Scientist: The target is a CARDB domain-containing protein from Pseudomonadota: MASGRLGTAAPPADTDTTVYTVPADTVATLNVAVVNRGDDAATVRVAVTPDAAPADADWIEYDVVIPAGGGVLERSGIVAGPGERVIVRDDAGTCTYRIHGFEGSA

The starting antibody, with heavy (HC) and light (LC) chains each numbered sequentially, is: VH: EVQLVESGGGLVQPGGSLRLSCAASGFDLSGYLMHWVRQAPGKGLEWVAYILPGYSITYYADSVKGRFTISADTSKNTAYLQMNSLRAEDTAVYYCARDLHKIGSPLSGTDAFGYWGQGTLVTVSS VL: DIQMTQSPSSLSASVGDRVTITCRASQSTSTPLAWYQQKPGKAPKLLIYSDSKLQSGVPSRFSGSRSGTDFTLTISSLQPEDFATYYCQQKYAKRYTFGQGTKVEIK

Modelled complex:
Amino acid sequence: MASGRLGTAAPPADTDTTVYTVPADTVATLNVAVVNRGDDAATVRVAVTPDAAPADADWIEYDVVIPAGGGVLERSGIVAGPGERVIVRDDAGTCTYRIHGFEGSA
Amino acid sequence: EVQLVESGGGLVQPGGSLRLSCAASGFDLSGYLMHWVRQAPGKGLEWVAYILPGYSITYYADSVKGRFTISADTSKNTAYLQMNSLRAEDTAVYYCARDLHKIGSPLSGTDAFGYWGQGTLVTVSS
Amino acid sequence: DIQMTQSPSSLSASVGDRVTITCRASQSTSTPLAWYQQKPGKAPKLLIYSDSKLQSGVPSRFSGSRSGTDFTLTISSLQPEDFATYYCQQKYAKRYTFGQGTKVEIK
């Protein structure tokens, strides 16, 4: 069972990116941390989904604005079950995403 | 019903300035990306700039950056394009357009111009 | 920055013809593509958004599809009101780009 860093990504602009997939027989309690490293504001999307791509109900942040120059976002206390994916995206291509937390037995 | 009405176009000399207005009705402008798109006579469409009025976030095409300023007055439900240092190649019909996307709503379409005004002609001529 | 290359630049067709217009993006992204129709002296009209979804009020003879970086607008049976110029449009990294346009003329 892992604790700490579960996944990280710095995706290109406008690209849905899976940062973390919960292992089989596992429940994860996790946080999503985001920083905008760029000179322009970014709009950020975060989904937690059992599928390869998010359905409308899977988004937990949808085009939330994060200011330029080190603007930050954090979502805490997310509980995800086996096979669920954390998928991220920003329009600017300048954000770093870190998933961290704790994995336990399902 | 959603309507966009542009105004402020006209004839201006090179180096001059104009301010275009886009009066919106049928929706609250503050939650949507608002765009200016231009079309030179006999040519294709060219995106110019956008604003997200509630956040005062703007972005510009390279061809106009530093010369044009997009703004909005949400109390008047109106977007503006201030055009300075005008050049002959800025001659075009200027359209105001609303993105399908309402910020924070995944149910709308995105990155498409669902509603357009009728356009206002800007002529830059010596 | 994404370049959108539209082909053909013009075509002649008869009422009832199946018409296909292609738009190619210079790089692969997951951003949606839109198609517009424009008649002379009028503002553009949105036809297709999200690659393949019809805007409200658009006839079902219009359809859109994506294959990699290639996007296709199809008119299954051309009608007299479909003679117009068609544009594709995509967004990448905060920038919006139109194709050069395809003029569909009566034969």
């Amino acid at each position: 069972m892992a604790s700490g860093r579960l996944g990280t990504a710095a995706p290109p602009a406008d690209t849905d990116t899976t940062v973390y997939t919960v292992p089989a027989d596992t429940v994860a309690t996790l946080n999503v941390a985001v920083v905008n490293r760029g000179d322009d504001a970014a709009t950020v999307r975060v989904a937690v989904t059992p599928d390869a791509a998010p359905a409308d109900a899977d988004w937990i942040e949808y085009d939330v604005v994060i200011p330029a120059g080190g603007g930050v976002l954090e979502r805490s206390g997310i509980v995800a079950g086996p096979g669920e994916r954390v998928i991220v995206r920003d329009d600017a291509g300048t954000c770093t995403y870190r998933i961290h937390g704790f994995e336990g037995s399902a | 019903e959603v309507q966009l009405v542009e105004s402020g176009g006209g004839l201006v000399q090179p180096g001059g300035s104009l301010r275009l207005s886009c009066a919106a009705s049928g929706f609250d402008l503050s939650g949507y990306l608002m765009h200016w798109v231009r079309q030179a006579p006999g040519k294709g469409l060219e995106w110019v700039a956008y604003i997200l009025p509630g956040y005062s976030i703007t972005y510009y095409a390279d061809s106009v950056k530093g010369r044009f300023t997009i703004s909005a007055d949400t109390s008047k439900n109106t977007a503006y394009l201030q055009m300075n240092s005008l050049r002959a190649e800025d001659t075009a019909v200027y359209y105001c357009a609303r993105d399908l996307h309402k910020i924070g709503s995944p149910l709308s379409g995105t990155d498409a111009f669902g509603y357009w005004g009728q356009g206002t002609l800007v002529t830059v001529s010596s | 920055d994404i370049q959108m290359t539209q082909s053909p630049s013009s075509l002649s067709a008869s009422v009832g013809d199946r018409v296909t217009i292609t738009c190619r993006a210079s790089q692969s992204t997951s951003t949606p593509l839109a198609w517009y129709q424009q008649k002379p002296g009028k503002a553009p009209k949105l036809l297709i958004y999200s690659d393949s979804k019809l805007q409200s009020g658009v006839p079902s003879r219009f359809s859109g599809s994506r294959s990699g970086t290639d996007f296709t607008l199809t008119i299954s049976s051309l009608q007299p009101e479909d003679f117009a110029t068609y544009y594709c449009q995509q967004k990448y990294a905060k920038r919006y780009t139109f194709g050069q346009g395809t003029k569909v003329e009566i034969k």

Colleague: Every structure and binding effect here is computed, not measured.

Scientist: One variant has S to I at LC position 30 and Y to E at LC 92. S30 hydrogen-bonds to target R89 and the D14 backbone, and Y92 rests against target A13. Is it predicted to be stickier?

Colleague: No, far less sticky, with no reliable pose, so the starting design remains the running best. Isoleucine cannot make serine's side-chain hydrogen bonds, and glutamate brings negative charge near target D14. Either could be responsible.

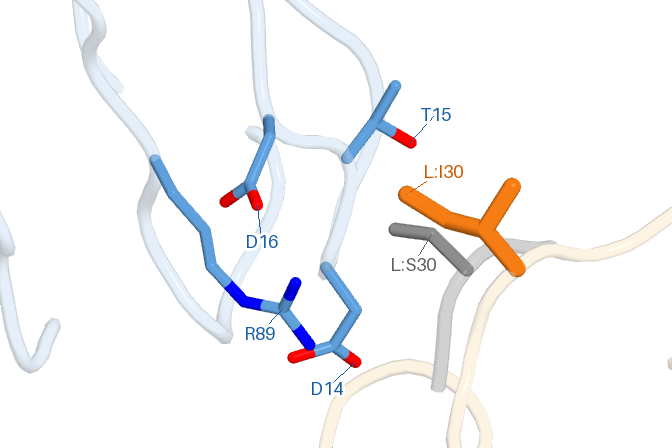
S to I at LC 30, overlaid on the earlier pose near target D14, T15, D16 and R89, with the old side chain gray, the new orange and target residues blue. Dashes in these pictures mark polar contacts in a single prediction; the discussion ignores those that don't recur across predictions.

Scientist: HC Y55 touches target V65, and HC I103 touches target D63. With Y to N at 55 and I to N at 103, is it expected to hold on as well?

Colleague: Yes, about as well, and the running best stands. Both asparagines only graze those partners, and HC P106 and L107 lose their packing. New bonds from HC S108 to target D63 and LC K91 to target D91 may compensate.

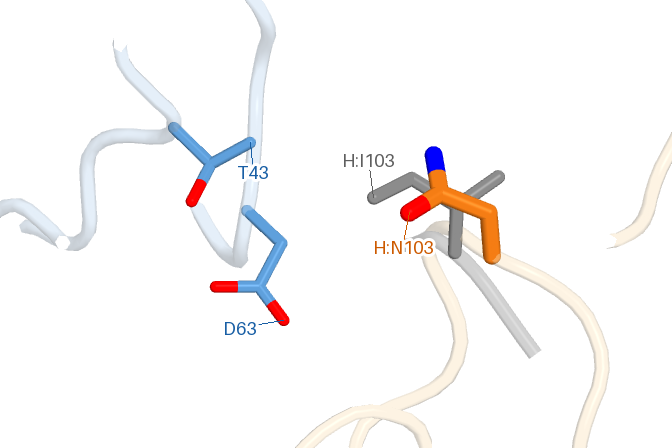
I to N at HC 103, with target T43 and D63.

Scientist: HC L52 brushes target V65, and HC Y59 lies against target D40. Verdict on L to F at 52 with Y to F at 59?

Colleague: Predicted neutral, so neither is kept. HC F52 reaches target T43 and HC F59 still meets D40, suggesting that contact needs no hydroxyl. LC S30 loses its bond to target R89, perhaps offsetting any gain.

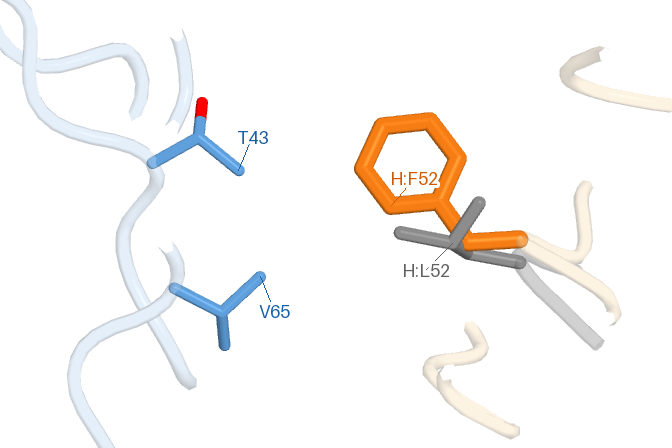
L to F at HC 52, with target T43 and V65.

Scientist: Does I to F at HC 103 alone, in the CDR-H3 loop touching target D63, make the modelled binder stickier?

Colleague: Yes, stickier, and it becomes the running best. The ring keeps D63 and adds target T43 and V65. Its broad face probably covers these strand residues better than isoleucine can.

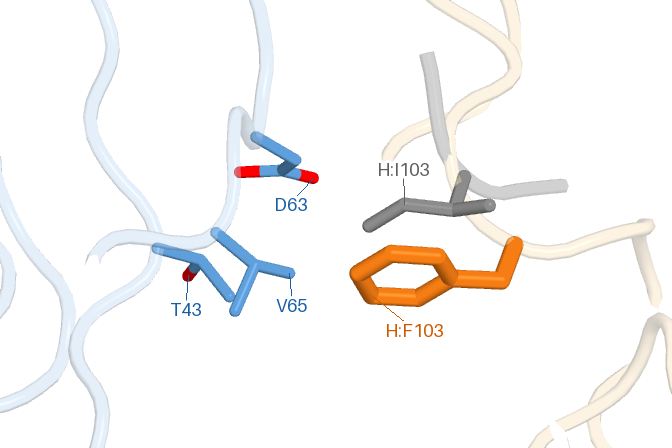
I to F at HC 103, with target T43, D63 and V65.

Scientist: Take F to V at HC 103, which covers those three residues, plus T to M at LC 31, which touches target D14. Is the predicted hold as good?

Colleague: No, it holds far less well, with no dependable pose, and both are dropped. Valine probably cannot span the same patch, but methionine could also crowd D14.

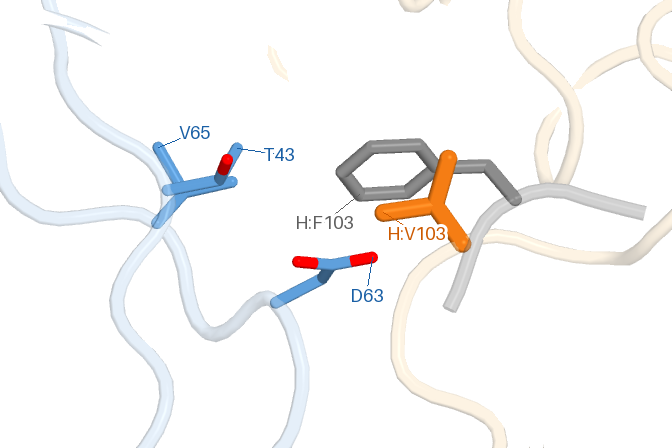
F to V at HC 103, with target T43, D63 and V65.

Scientist: HC H101 now has no stable contact. LC K94 packs against target D40, D91 and A92, hydrogen-bonds to the A41 backbone and forms a salt bridge with D91. Verdict on H to N at 101 with K to H at 94?

Colleague: Strongly detrimental in the prediction, so neither stays. No convincing pose emerges. A short, rigid histidine may miss lysine's partners, though the HC substitution could also disturb its loop.

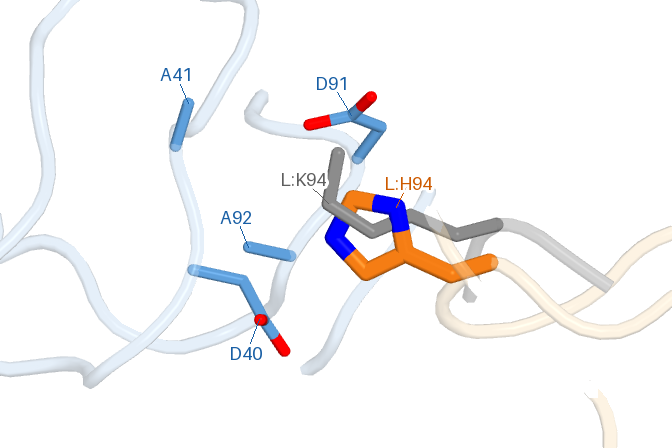
K to H at LC 94, with target D40, A41, D91 and A92.

Scientist: HC D111 makes no consistent target contact. Is D to Y at 111 predicted to be stickier?

Colleague: No, less sticky, and it is discarded. The tyrosine hydrogen-bonds to target R45, while HC I57 loses target A41. The bulkier residue may shift the fit enough to outweigh its new bond.

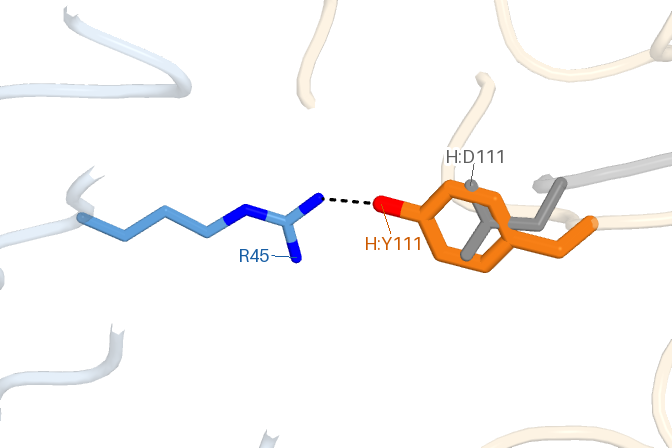
D to Y at HC 111, with target R45.

Scientist: HC I57 contacts target A41 and V65, and HC P106 skims target Y62. With I to V at 57 and P to V at 106, does the modelled binder hold on as well?

Colleague: Yes, and even better, giving a new running best. HC V57 keeps only A41, while HC V106 packs against target D56 and bonds to Y62 through its backbone. Replacing proline frees a backbone NH and loosens the loop, which may explain the gain, though neither substitution is isolated.

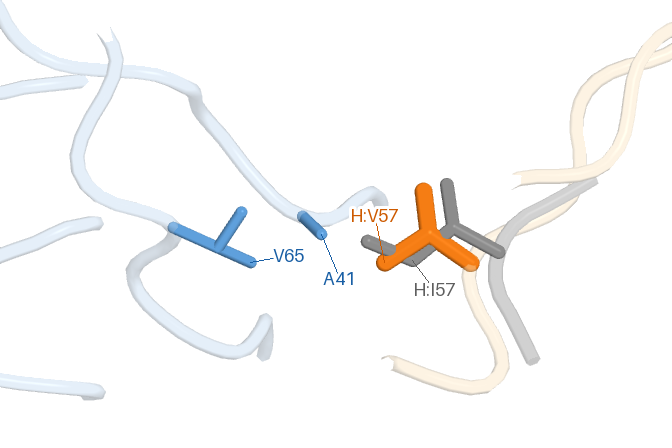
I to V at HC 57, with target A41 and V65.

Scientist: Verdict on V to Y at HC 57, which touches target A41, with S to Q at LC 30, currently bonded to target R89?

Colleague: Predicted beneficial, and both join the running best. HC Y57 covers target A41, T43 and V65 and hydrogen-bonds to D91. LC Q30 touches target T15, bonds to the D16 backbone and holds R89 through its own backbone. HC V106 also gains packing with target Y62, and LC K91 a salt bridge with target D14. Both longer side chains plausibly help by reaching more partners.

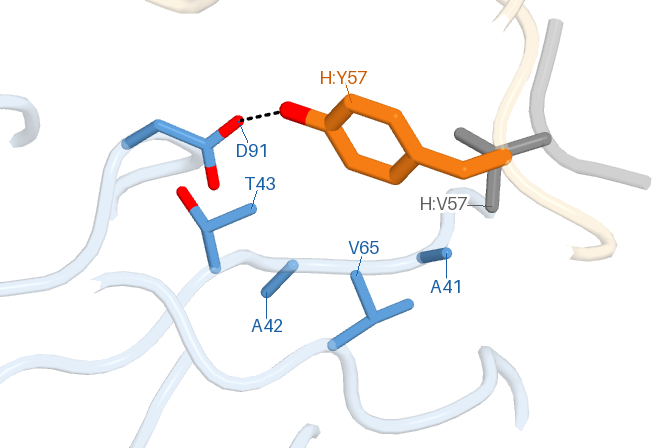
V to Y at HC 57, with target A41, A42, T43, V65 and D91.

Scientist: HC Y50 grazes target D91, and LC Y92 rests on target A13 and D14. Do Y to A at 50 and Y to W at 92 make it stickier in the prediction?

Colleague: No, far less sticky, so both are rejected. HC A50 has no stable contact. LC W92 touches A13 and bonds to its backbone, but loses D14. HC L107 replaces V106 against target D56 and Y62. Either a gap at 50 or extra bulk at 92 might unsettle the fit.

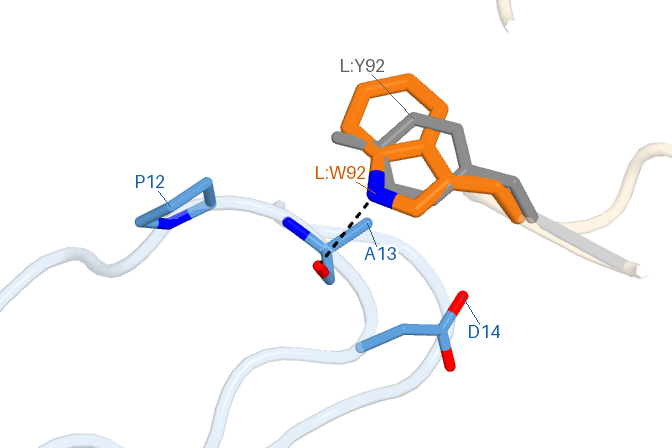
Y to W at LC 92, with target P12, A13 and D14.

Scientist: HC Y59 meets target D40, and HC S105 brushes target Y62. With Y to L at 59 and S to T at 105, is the expected hold as good?

Colleague: No, it holds less well, and the running best stands. Their own contacts look unchanged, but HC Y55 loses target V65, HC V106 loses packing with Y62, and LC K91 loses its salt bridge. The cost seems indirect, and its source is unclear.

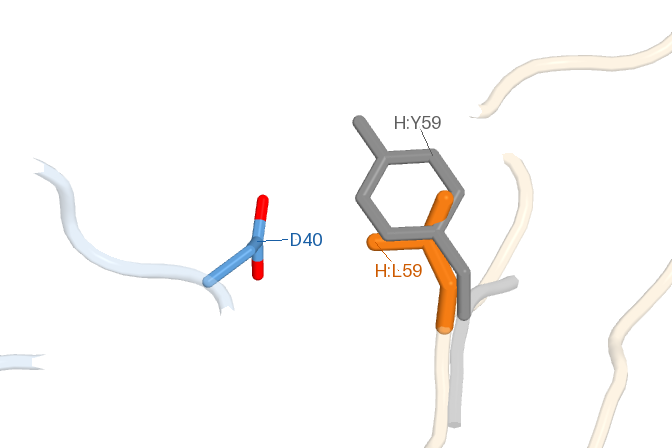
Y to L at HC 59, with target D40.

Scientist: Verdict on Y to R at both HC 57 and LC 92? The first tyrosine contacts target A41, T43, V65 and D91, the second A13 and D14.

Colleague: Predicted to be very detrimental, with no trustworthy pose, so neither is kept. Although aspartates lie near both sites, positive charge apparently cannot make up for losing the two rings together.

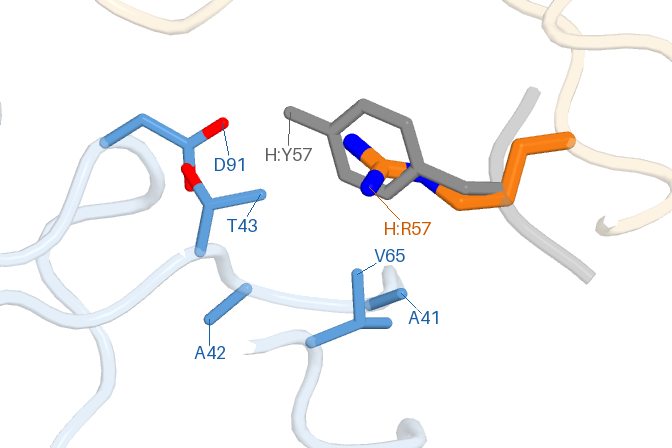
Y to R at HC 57, with target A41, A42, T43, V65 and D91.

Scientist: HC V106 contacts target D56 and Y62, and LC T31 touches target D14. Are V to K at 106 and T to H at 31 predicted to make it stickier?

Colleague: No, less sticky, and both are dropped. HC K106 hardly reaches Y62, leaving the packing to HC L107. LC H31 adds a hydrogen bond to D14, but LC Q30 loses target T15 and D16, and HC F103 loses target V65. Those losses probably outweigh the new bond.

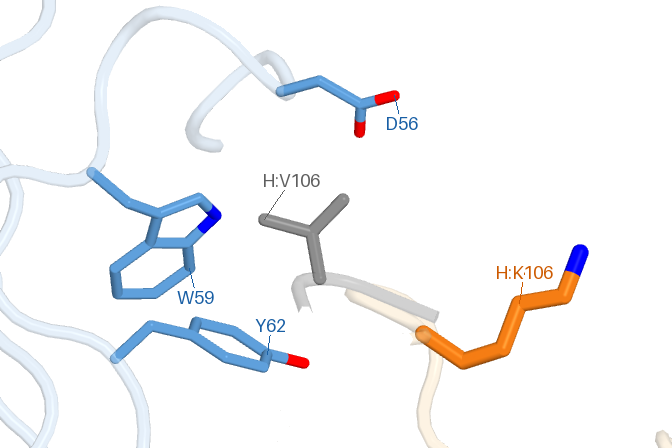
V to K at HC 106, with target D56, W59 and Y62.

Scientist: With only Y to G at LC 92, the residue against target A13 and D14, does the modelled binder hold on as well?

Colleague: No, far less well, so tyrosine stays. Glycine only grazes D14. This substitution stands alone, so the tyrosine itself matters, probably by fitting against that target loop and steadying its own.

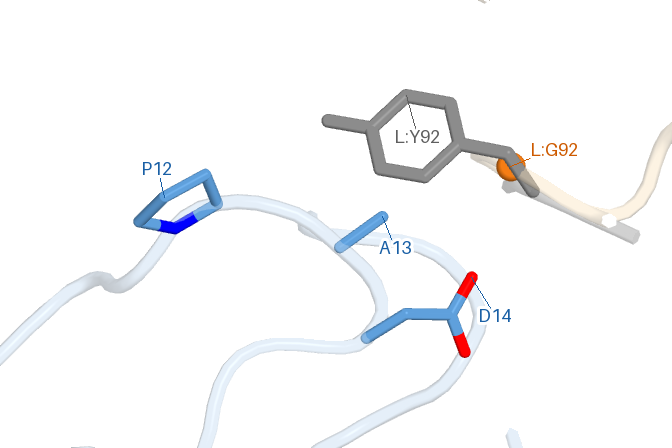
Y to G at LC 92, with target P12, A13 and D14.

Scientist: Verdict on G to E at HC 104, which skims target Y62, with T to H at LC 31, against target D14?

Colleague: Strongly detrimental by prediction, and neither is kept. HC E104 finds no stable partner and may be repelled by this acidic surface. LC H31 again bonds to D14, while LC Q30 loses target T15 and R89, and LC K91 its salt bridge. Q30 suffers in both H31 variants, hinting that histidine disturbs its neighbour.

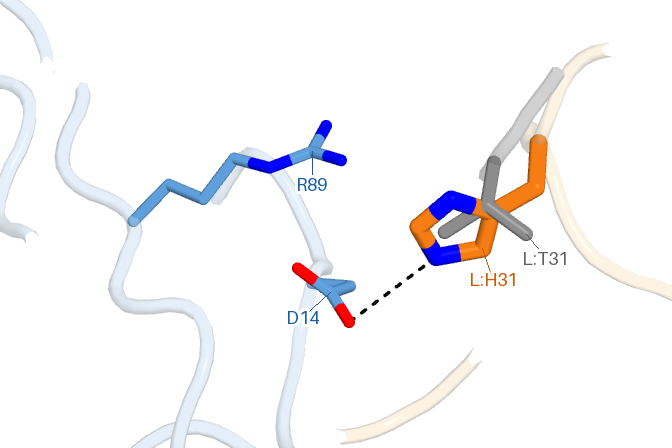
T to H at LC 31, with target D14 and R89.

Scientist: LC K94 contacts target D40, A41 and A92 and pairs its charge with D91. Is K to Q at 94 expected to be stickier?

Colleague: No, about equally sticky, so lysine stays. Glutamine loses D40 but keeps the A41 backbone bond, hydrogen-bonds to D91 and packs against D91 and A92. HC Y57 also gains target A42. Reach and hydrogen bonding seem to matter more here than charge.

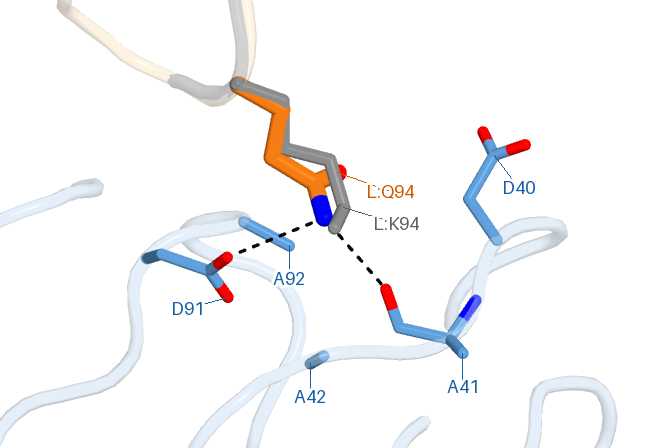
K to Q at LC 94, with target D40, A41, A42, D91 and A92.

Scientist: Which design is best overall?

Colleague: The one with I to Y at HC 57, I to F at HC 103, P to V at HC 106 and S to Q at LC 30. It is predicted to bind far better than the start, with moderate confidence in its interface: VH: EVQLVESGGGLVQPGGSLRLSCAASGFDLSGYLMHWVRQAPGKGLEWVAYILPGYSYTYYADSVKGRFTISADTSKNTAYLQMNSLRAEDTAVYYCARDLHKFGSVLSGTDAFGYWGQGTLVTVSS VL: DIQMTQSPSSLSASVGDRVTITCRASQSTQTPLAWYQQKPGKAPKLLIYSDSKLQSGVPSRFSGSRSGTDFTLTISSLQPEDFATYYCQQKYAKRYTFGQGTKVEIK

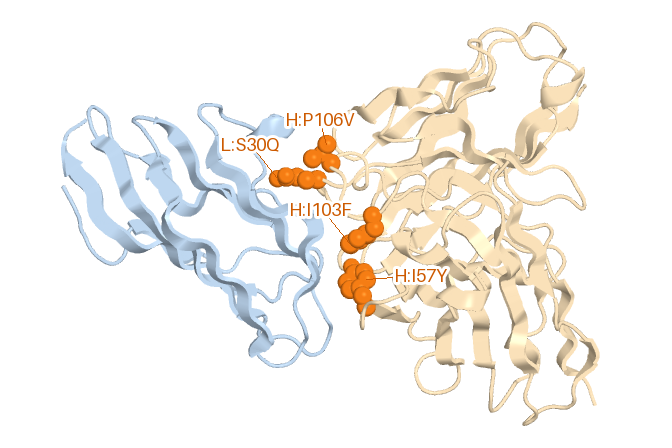
The final complex, with the target pale blue, the binder pale orange and changed side chains as orange spheres.

Scientist: What does this target want from a binder?

Colleague: The predictions favor aromatic rings over target T43 and V65: phenylalanine at HC 103, and tyrosine at HC 57, whose hydroxyl can reach target D91. They favor valine at HC 106 against target D56 and Y62, and an aromatic at HC 59 beside target D40. Around target A13 to D16, they favor tyrosine at LC 92, glutamine at LC 30 and a small threonine at LC 31, with LC K91 and the A93 backbone holding D14. LC 94 suits a long hydrogen-bond donor, lysine or glutamine.

They argue against replacing LC Y92 or putting tyrosine at HC 111. Less certainly, since these substitutions came in pairs, they disfavor bulk at LC 31, histidine at LC 94, and charge at HC 57, 104 or 106. An extra hydrogen bond is no gain when it costs the surrounding fit.